# An antibody Fv against ribosomal protein uL29

The starting design is an antibody Fv lying across the helices of large ribosomal subunit protein uL29 from Acidobacteriota. Its heavy chain covers a helical face rich in charged residues, while its light chain holds the neighbouring loop.

Target: MKAEKMKDWTPEERAAKEREWRQALFTLRVQKATGQLENPIKLRDLRRDIARLKTLGAAEAKAARAARKD

Starting design: VH: EVQLVESGGGLVQPGGSLRLSCAASGFTFSDYSMNWVRQAPGKGLEWVSYISDDGSYSYYADSVKGRFTISRDNAKNSLYLQMNSLRAEDTAVYYCARFDWTIINSILAIYFAYWGQGTLVTVSS VL: DIVMTQSPLSLPVTPGEPASISCRSSQSLSLLYGYNSVDWYLQKPGQSPQLLIYLASRRYSGVPDRFSGSGSGTDFTLKISRVEAEDVGVYYCMQTLSLPTFGQGTRLEIK

Co-folded model of the target and the binder:
């Protein structure tokens, strides 16, 4: 899920997506730790997208608080 | 309206070099990891190479390791494949392909949702 | 590398009849919770490949419901309940448990 789509989500929707994505990251780490074959692409791409989600959510939450101080 | 357009294919002699390009539009290119997949005439698909969204990590199929270099220029929305020491078995249509992913019940699925039209590389004397 | 072996390699079908394509992997493609790391792609004549199925059984957006995928472990099947003329092409399975590898392809033709 990419930055442009993330902007359409509410803060609640972004938090739910982050939980879902972190749970998937945990699942990938379990697969790696149990000696199953792993795809390094999956871990790398998911970690990068979680980082994007957090960065965008923090910036938009800050902007939304500033807008409401009227 | 995701579009991927390959170019740079042509006829080259064995031992020669060629650089392929893939122009991306209709999406934020720098958010996506990218791949090359090739198809020899009358044959099946073969994954060739991957590059991460920021270009910091690359992976290669054993058949091309040490001869091919994947790169990207996110400012130009472009993906590249530098092919050196070309061999007859490198003759193929080369596709650029974008990885997409989704999550189902905490399982990550990754797949090739978008492909370019391909560019033909012919390695022949 | 994980080897993906398809059968049959050539599949002539009468329009309106079902079709079934098999894919076997050299090792288990099982993930947690009963999912499997297998995609199916169709390459129509003169076109680029298109995604049909991911996670062995999930249809990609816009794919008609006559396409279905099943299987687990090392044995996977793509089924077309009623073949249409537009289904002609080469079908590939692909695994992503490791770096991607494709099956050799199954050419579906209308008789």
């Amino acid at each position: 899920m990419k930055a442009e789509k993330m902007k359409d989500w509410t803060p609640e929707e972004r938090a739910a997506k982050e939980r879902e994505w972190r749970q998937a990251l945990f699942t990938l780490r379990v697969q790696k730790a149990t000696g199953q074959l792993e795809n390094p692409i999956k871990l790398r791409d998911l970690r990068r997208d979680i980082a994007r989600l957090k960065t965008l959510g923090a910036a938009e939450a800050k902007a939304a608080r500033a807008a409401r101080k009227d | 309206e995701v579009q991927l357009v390959e170019s740079g294919g042509g006829l080259v002699q064995p031992g020669g070099s060629l650089r392929l390009s893939c122009a991306a539009s209709g999406f934020t290119f720098s958010d996506y990891s990218m791949n090359w997949v090739r198809q020899a005439p009358g044959k099946g698909l073969e994954w060739v190479s991957y590059i991460s969204d920021d270009g910091s990590y690359s992976y290669y199929a054993d058949s091309v390791k040490g001869r091919f270099t994947i790169s990207r220029d996110n400012a130009k929305n472009s993906l590249y494949l530098q092919m050196n020491s070309l061999r007859a078995e490198d003759t193929a249509v080369y596709y650029c392909a974008r990885f997409d992913w989704t999550i189902i019940n905490s399982i990550l699925a990754i797949y090739f949702a978008y492909w370019g039209q391909g560019t033909l590389v012919t390695v022949s004397s | 590398d994980i080897v993906m072996t398809q059968s049959p390699l050539s599949l002539p079908v009468t329009p309106g009849e079902p079709a079934s394509i098999s894919c076997r992997s050299s090792q288990s493609l099982s993930l947690l919770y009963g999912y499997n790391s297998v995609d199916w792609y169709l390459q129509k004549p003169g076109q680029s490949p298109q995604l049909l199925i991911y996670l062995a059984s999930r249809r990609y957006s816009g794919v008609p419901d006559r396409f279905s995928g099943s299987g687990s472990g090392t044995d996977f099947t793509l089924k077309i309940s009623r073949v249409e003329a537009e289904d002609v092409g080469v079908y590939y399975c692909m695994q992503t448990l490791s770096l991607p590898t494709f099956g050799q392809g199954t050419r579906l033709e209308i008789k």

Structures and outcomes alike are computed, not measured, with each effect read from a comparison of predicted interfaces. Numbering runs sequentially along each chain, and binder residues are marked heavy or light. Each mutant is built on the incumbent, the best design so far, and compared with it.

## The light-chain loops and heavy CDR3

The first mutant combines light L31G and light S98P. The leucine grazes target Q31, and the serine makes a backbone hydrogen bond with target N39. The pair falls far behind in the prediction, and the complex cannot be placed reliably. Proline lacks a backbone NH and glycine loosens a loop, so either swap could be responsible.

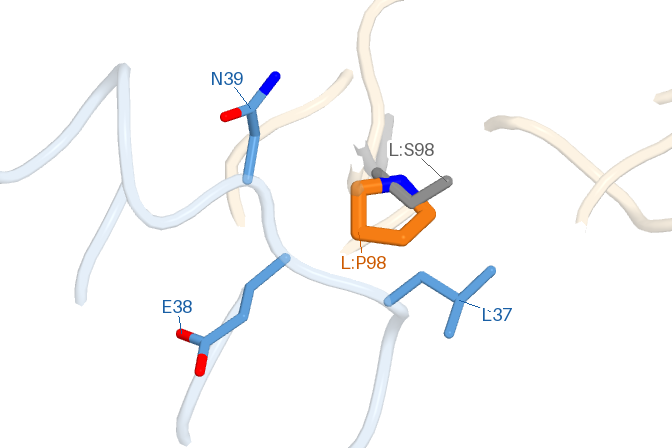
Light S98P, overlaid on the earlier pose by target L37, E38 and N39, with the old side chain gray, the new one orange and the target blue. In every panel, a dashed line is a polar contact in that particular model; the discussion ignores those that don't recur across predictions.

Heavy W101F shrinks a ring that rests against target M1, W21, L46 and D49 and hydrogen-bonds to D49. The prediction is about level. Phenylalanine keeps only the packing with target W21 and D49, which suggests that an aromatic ring suffices without the indole's hydrogen bond.

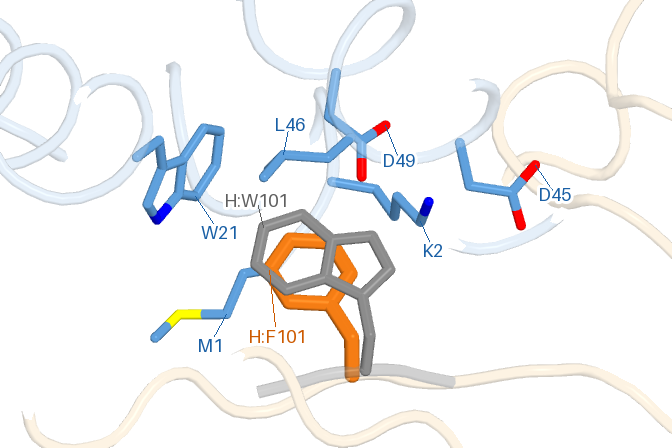
Heavy W101F among target M1, K2, W21, D45, L46 and D49.

## Heavy CDR1 and CDR2

Heavy Y57W replaces a tyrosine that lies against target R44 and hydrogen-bonds to it. Neither design pulls ahead. Tryptophan retains the packing alone, so the ring probably matters more than the hydroxyl.

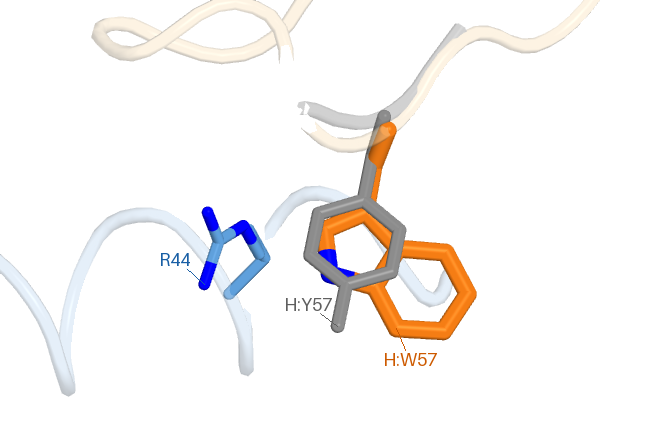
Heavy Y57W beside target R44.

Heavy S30N alters a residue whose backbone hydrogen-bonds to target R52. This mutant roughly ties with the incumbent. Asparagine only brushes the arginine, so that bond looks dispensable.

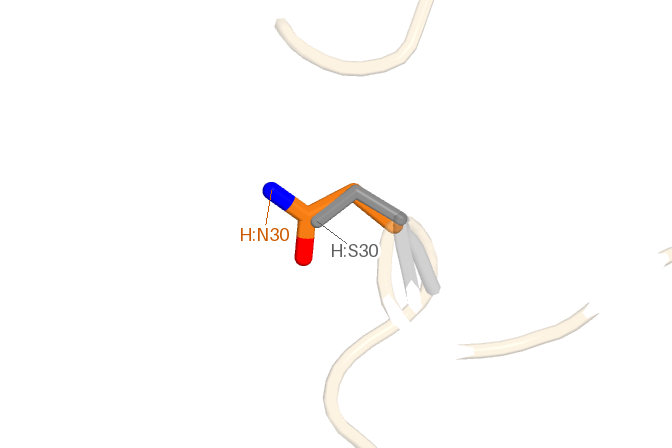
Heavy S30N, with no target residue near enough to draw.

Heavy S30G removes the same serine's side chain altogether. Again the prediction hardly moves. Glycine preserves the backbone bond to target R52, and the two mutants together suggest that the side chain contributes little.

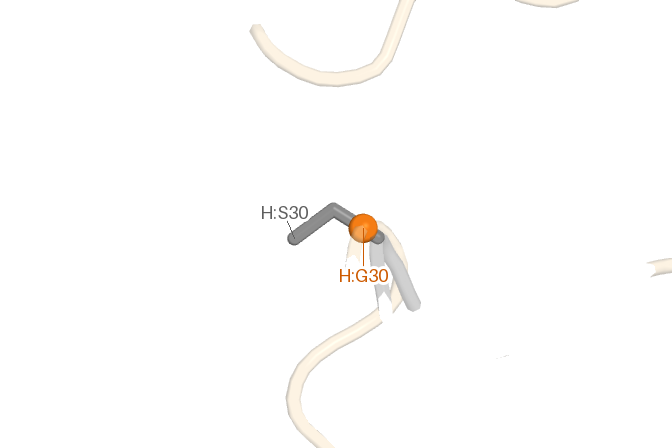
Heavy S30G, with no target residue within drawing range.

Heavy D54S takes away an aspartate that touches target R48 and forms a salt bridge with it. The result is a draw. Serine finds no lasting contact, but heavy D53 also pairs with that arginine and may make its neighbour redundant.

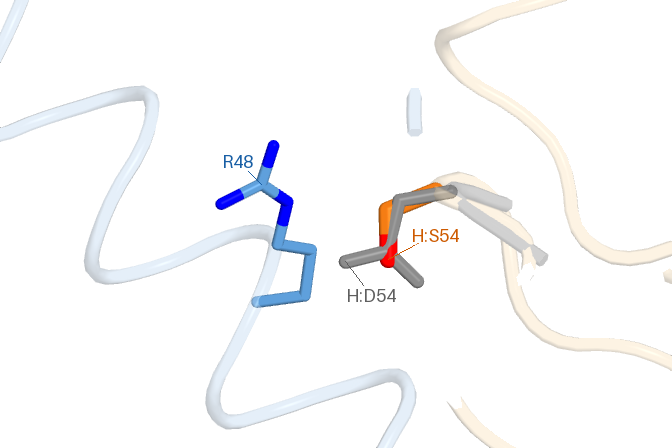
Heavy D54S near target R48.

Heavy Y32E puts an acid in place of a ring lying against target K2. It comes out ahead in the prediction and becomes the incumbent. Glutamate keeps the packing and adds a salt bridge to the lysine, the likely source of the gain. Nearby, heavy D31 takes over the backbone bond to target R52 from heavy S30 and lets go of target A3, while heavy D54 loses its salt bridge.

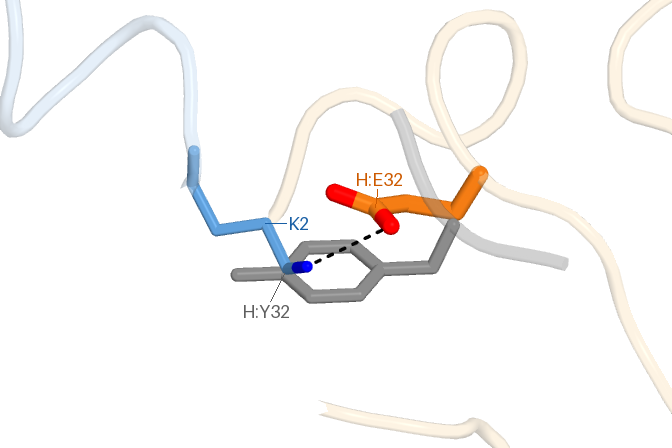
Heavy Y32E next to target K2.

Heavy D53T changes the aspartate that sits against target R48 and forms salt bridges with it and target R52. This one finishes behind. Threonine still touches and hydrogen-bonds to target R48, but a neutral hydroxyl seems a poor substitute for a negative charge between arginines.

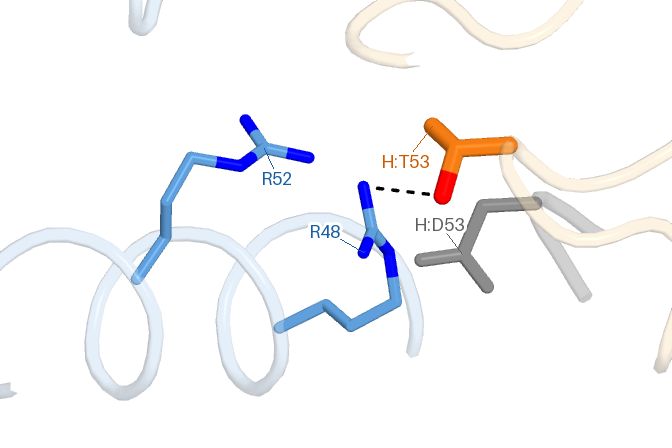
Heavy D53T with target R48 and R52.

## The target loop and the helix after it

Light L97R replaces a leucine that leans on target L37 and has main-chain hydrogen bonds with target E38 and N39. The prediction puts it ahead, and it is carried forward with heavy Y32E. The main-chain bonds survive, while arginine lies along target Q36, hydrogen-bonds to the backbone of target G35 and forms a salt bridge with target E38. Those polar contacts apparently outweigh the lost hydrophobic one.

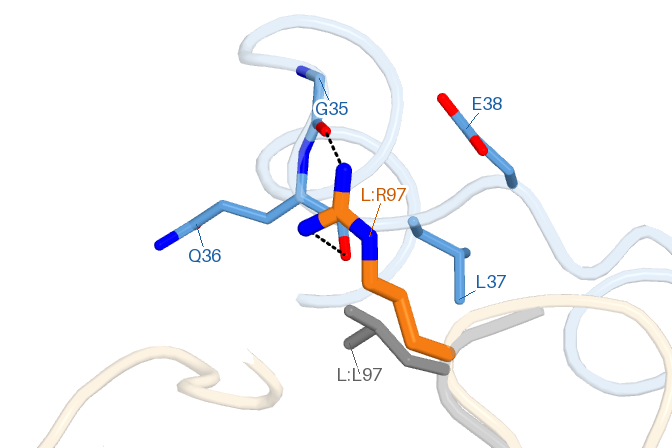
Light L97R along target G35, Q36, L37 and E38.

Heavy Y50F removes the hydroxyl from a tyrosine that touches target I41 and hydrogen-bonds to target D45. The mutant trails the incumbent. The ring still meets the isoleucine, but its bond to the aspartate is gone, and heavy D31 loses some contact with target R52. Heavy Y57 picks up a bond to target D45, yet that does not seem to replace the original hydroxyl.

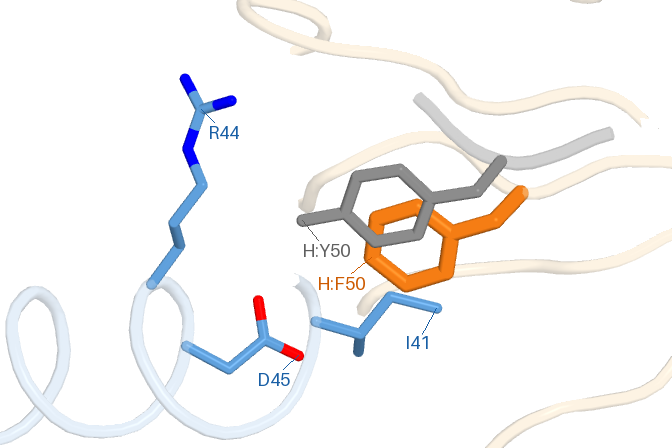
Heavy Y50F facing target I41, R44 and D45.

## Heavy CDR3 and its neighbours

Heavy I110F enlarges a side chain resting on target K42. It comes out even. Phenylalanine also reaches target I41 and D45, while light S37 loses its hydrogen bond to target K42. The changes may cancel, or the extra bulk may simply add little.

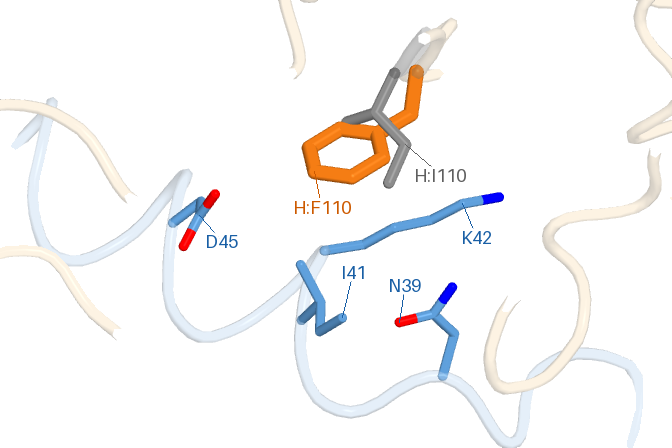
Heavy I110F among target N39, I41, K42 and D45.

Heavy W101E and heavy S106F come together. The tryptophan sits among target M1, W21, L46 and D49, and the serine touches target Q23 and hydrogen-bonds to target T27. The pair lands behind in the prediction. Glutamate bonds to the backbone of target M1 but gives up the hydrophobic packing and brings negative charge close to target D49. Phenylalanine meets target E20 and Q23 without the bond to T27. Charge repulsion is a plausible culprit, though neither swap is tested alone.

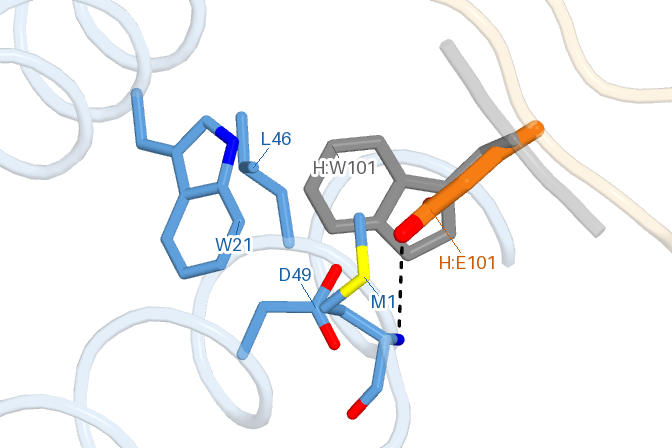
Heavy W101E near target M1, W21, L46 and D49.

Another mutant pairs heavy Y57F with light T96D. In the incumbent, the tyrosine lies against target R44, and the threonine makes backbone hydrogen bonds with target N39 and K42. The prediction favors the mutant, so both swaps are kept. Phenylalanine maintains the ring contact, and aspartate keeps the backbone bonds while adding packing and a salt bridge with target K42, which light S37 releases. The new charge pair is the more obvious explanation, but the credit cannot be divided.

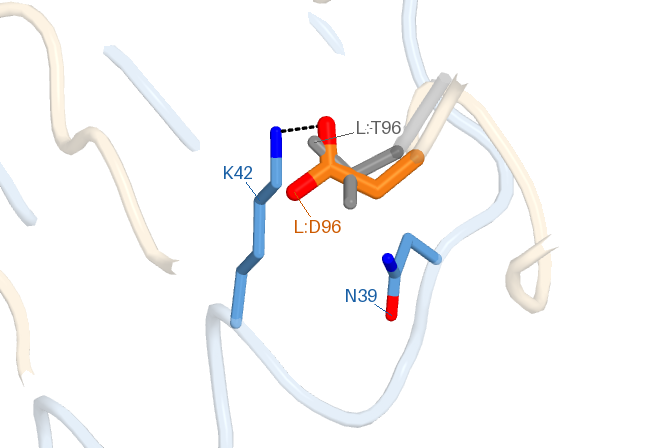
Light T96D beside target N39 and K42.

Heavy R98Q neutralizes an arginine that presses against target K2, positive charge beside positive charge. The two designs finish about level. Glutamine hydrogen-bonds to the lysine, and heavy F27 and L108 gain contacts with target K2 and L46, respectively. The contacts do not explain why this brings no gain.

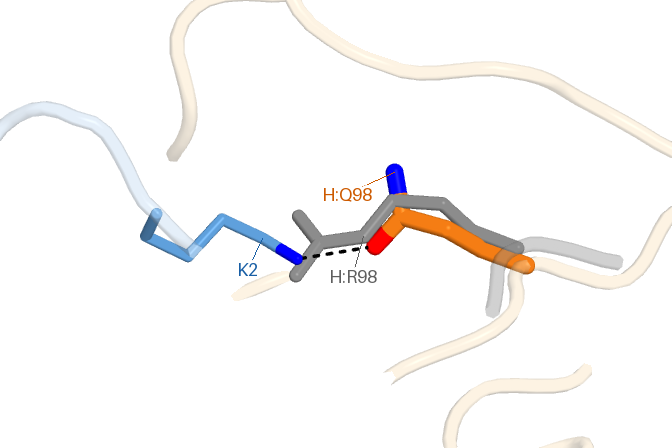
Heavy R98Q beside target K2.

## Around target I41 and D45

Light Y33I and light L99W change a tyrosine that just skims target T27 and a leucine that covers target P40 and I41. Together they come out behind. Isoleucine has no persistent target contact, while tryptophan spreads across target N39, P40 and I41. Heavy Y59 loses its hold on target P40 and I41, so the larger ring may be crowding it out, although the tyrosine's removal could also matter.

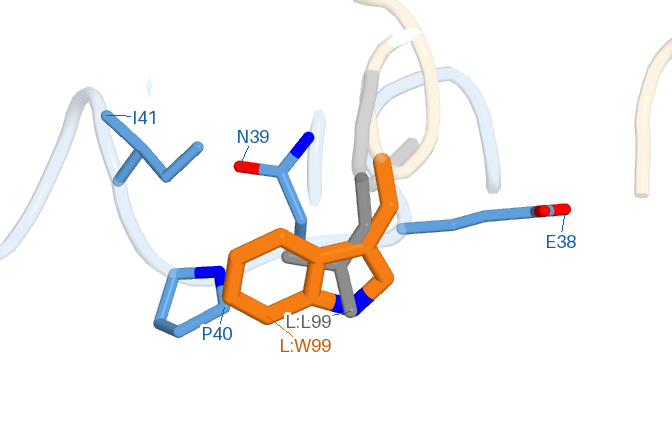
Light L99W against target E38, N39, P40 and I41.

Heavy S33V replaces a serine that hydrogen-bonds to target D45. This mutant drops far behind in the prediction. Valine makes only glancing contact with the aspartate, and light D96 loses its backbone bond and packing with target K42. A branched, nonpolar group probably leaves the carboxylate short of a partner and disturbs the surrounding fit.

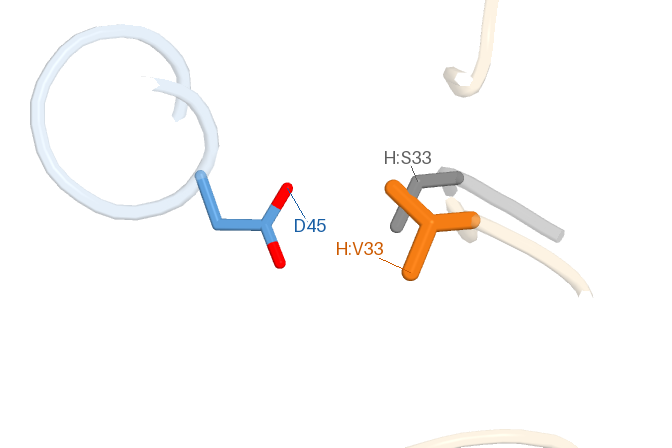
Heavy S33V next to target D45.

## The resulting complex

The best design carries heavy Y32E and Y57F with light T96D and L97R. It comes out far ahead of the start in the prediction, with moderate confidence in its interface. The salt bridge from heavy E32 to target K2 is not among its steady contacts, so that explanation stays tentative.

Final design: VH: EVQLVESGGGLVQPGGSLRLSCAASGFTFSDESMNWVRQAPGKGLEWVSYISDDGSFSYYADSVKGRFTISRDNAKNSLYLQMNSLRAEDTAVYYCARFDWTIINSILAIYFAYWGQGTLVTVSS VL: DIVMTQSPLSLPVTPGEPASISCRSSQSLSLLYGYNSVDWYLQKPGQSPQLLIYLASRRYSGVPDRFSGSGSGTDFTLKISRVEAEDVGVYYCMQDRSLPTFGQGTRLEIK

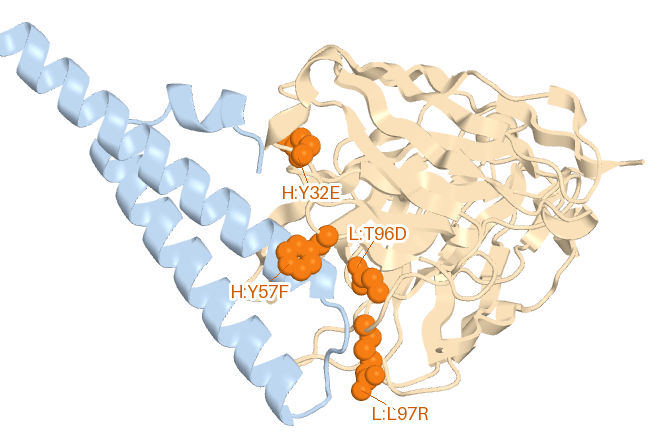
The whole final complex, with the target pale blue, the binder pale orange and the side chains that differ from the start as orange spheres.

## What this target wants

The predictions favor hydroxyl partners for target D45, namely serine at heavy 33 and tyrosine at heavy 50. They also favor complementary charges: aspartate at heavy 53 for target R48 and R52, arginine at light 97 for target E38, and glutamate at heavy 32 near target K2. Aspartate at light 96 probably suits target K42, though it is tested only alongside another swap.

Aromatic rings fit at heavy 101 against target W21 and at heavy 57 against target R44, with some freedom in which ring. Light 96 to 98 hold the target loop through backbone bonds that look worth preserving. Heavy 30, 54, 98 and 110 tolerate the swaps tried.

Above all, the predictions argue against nonpolar replacements for the partners of target D45, and against neutralizing heavy D53. Evidence from paired swaps also suggests caution with an acid beside target D49, extra bulk at light 99, and glycine at light 31 combined with proline at light 98.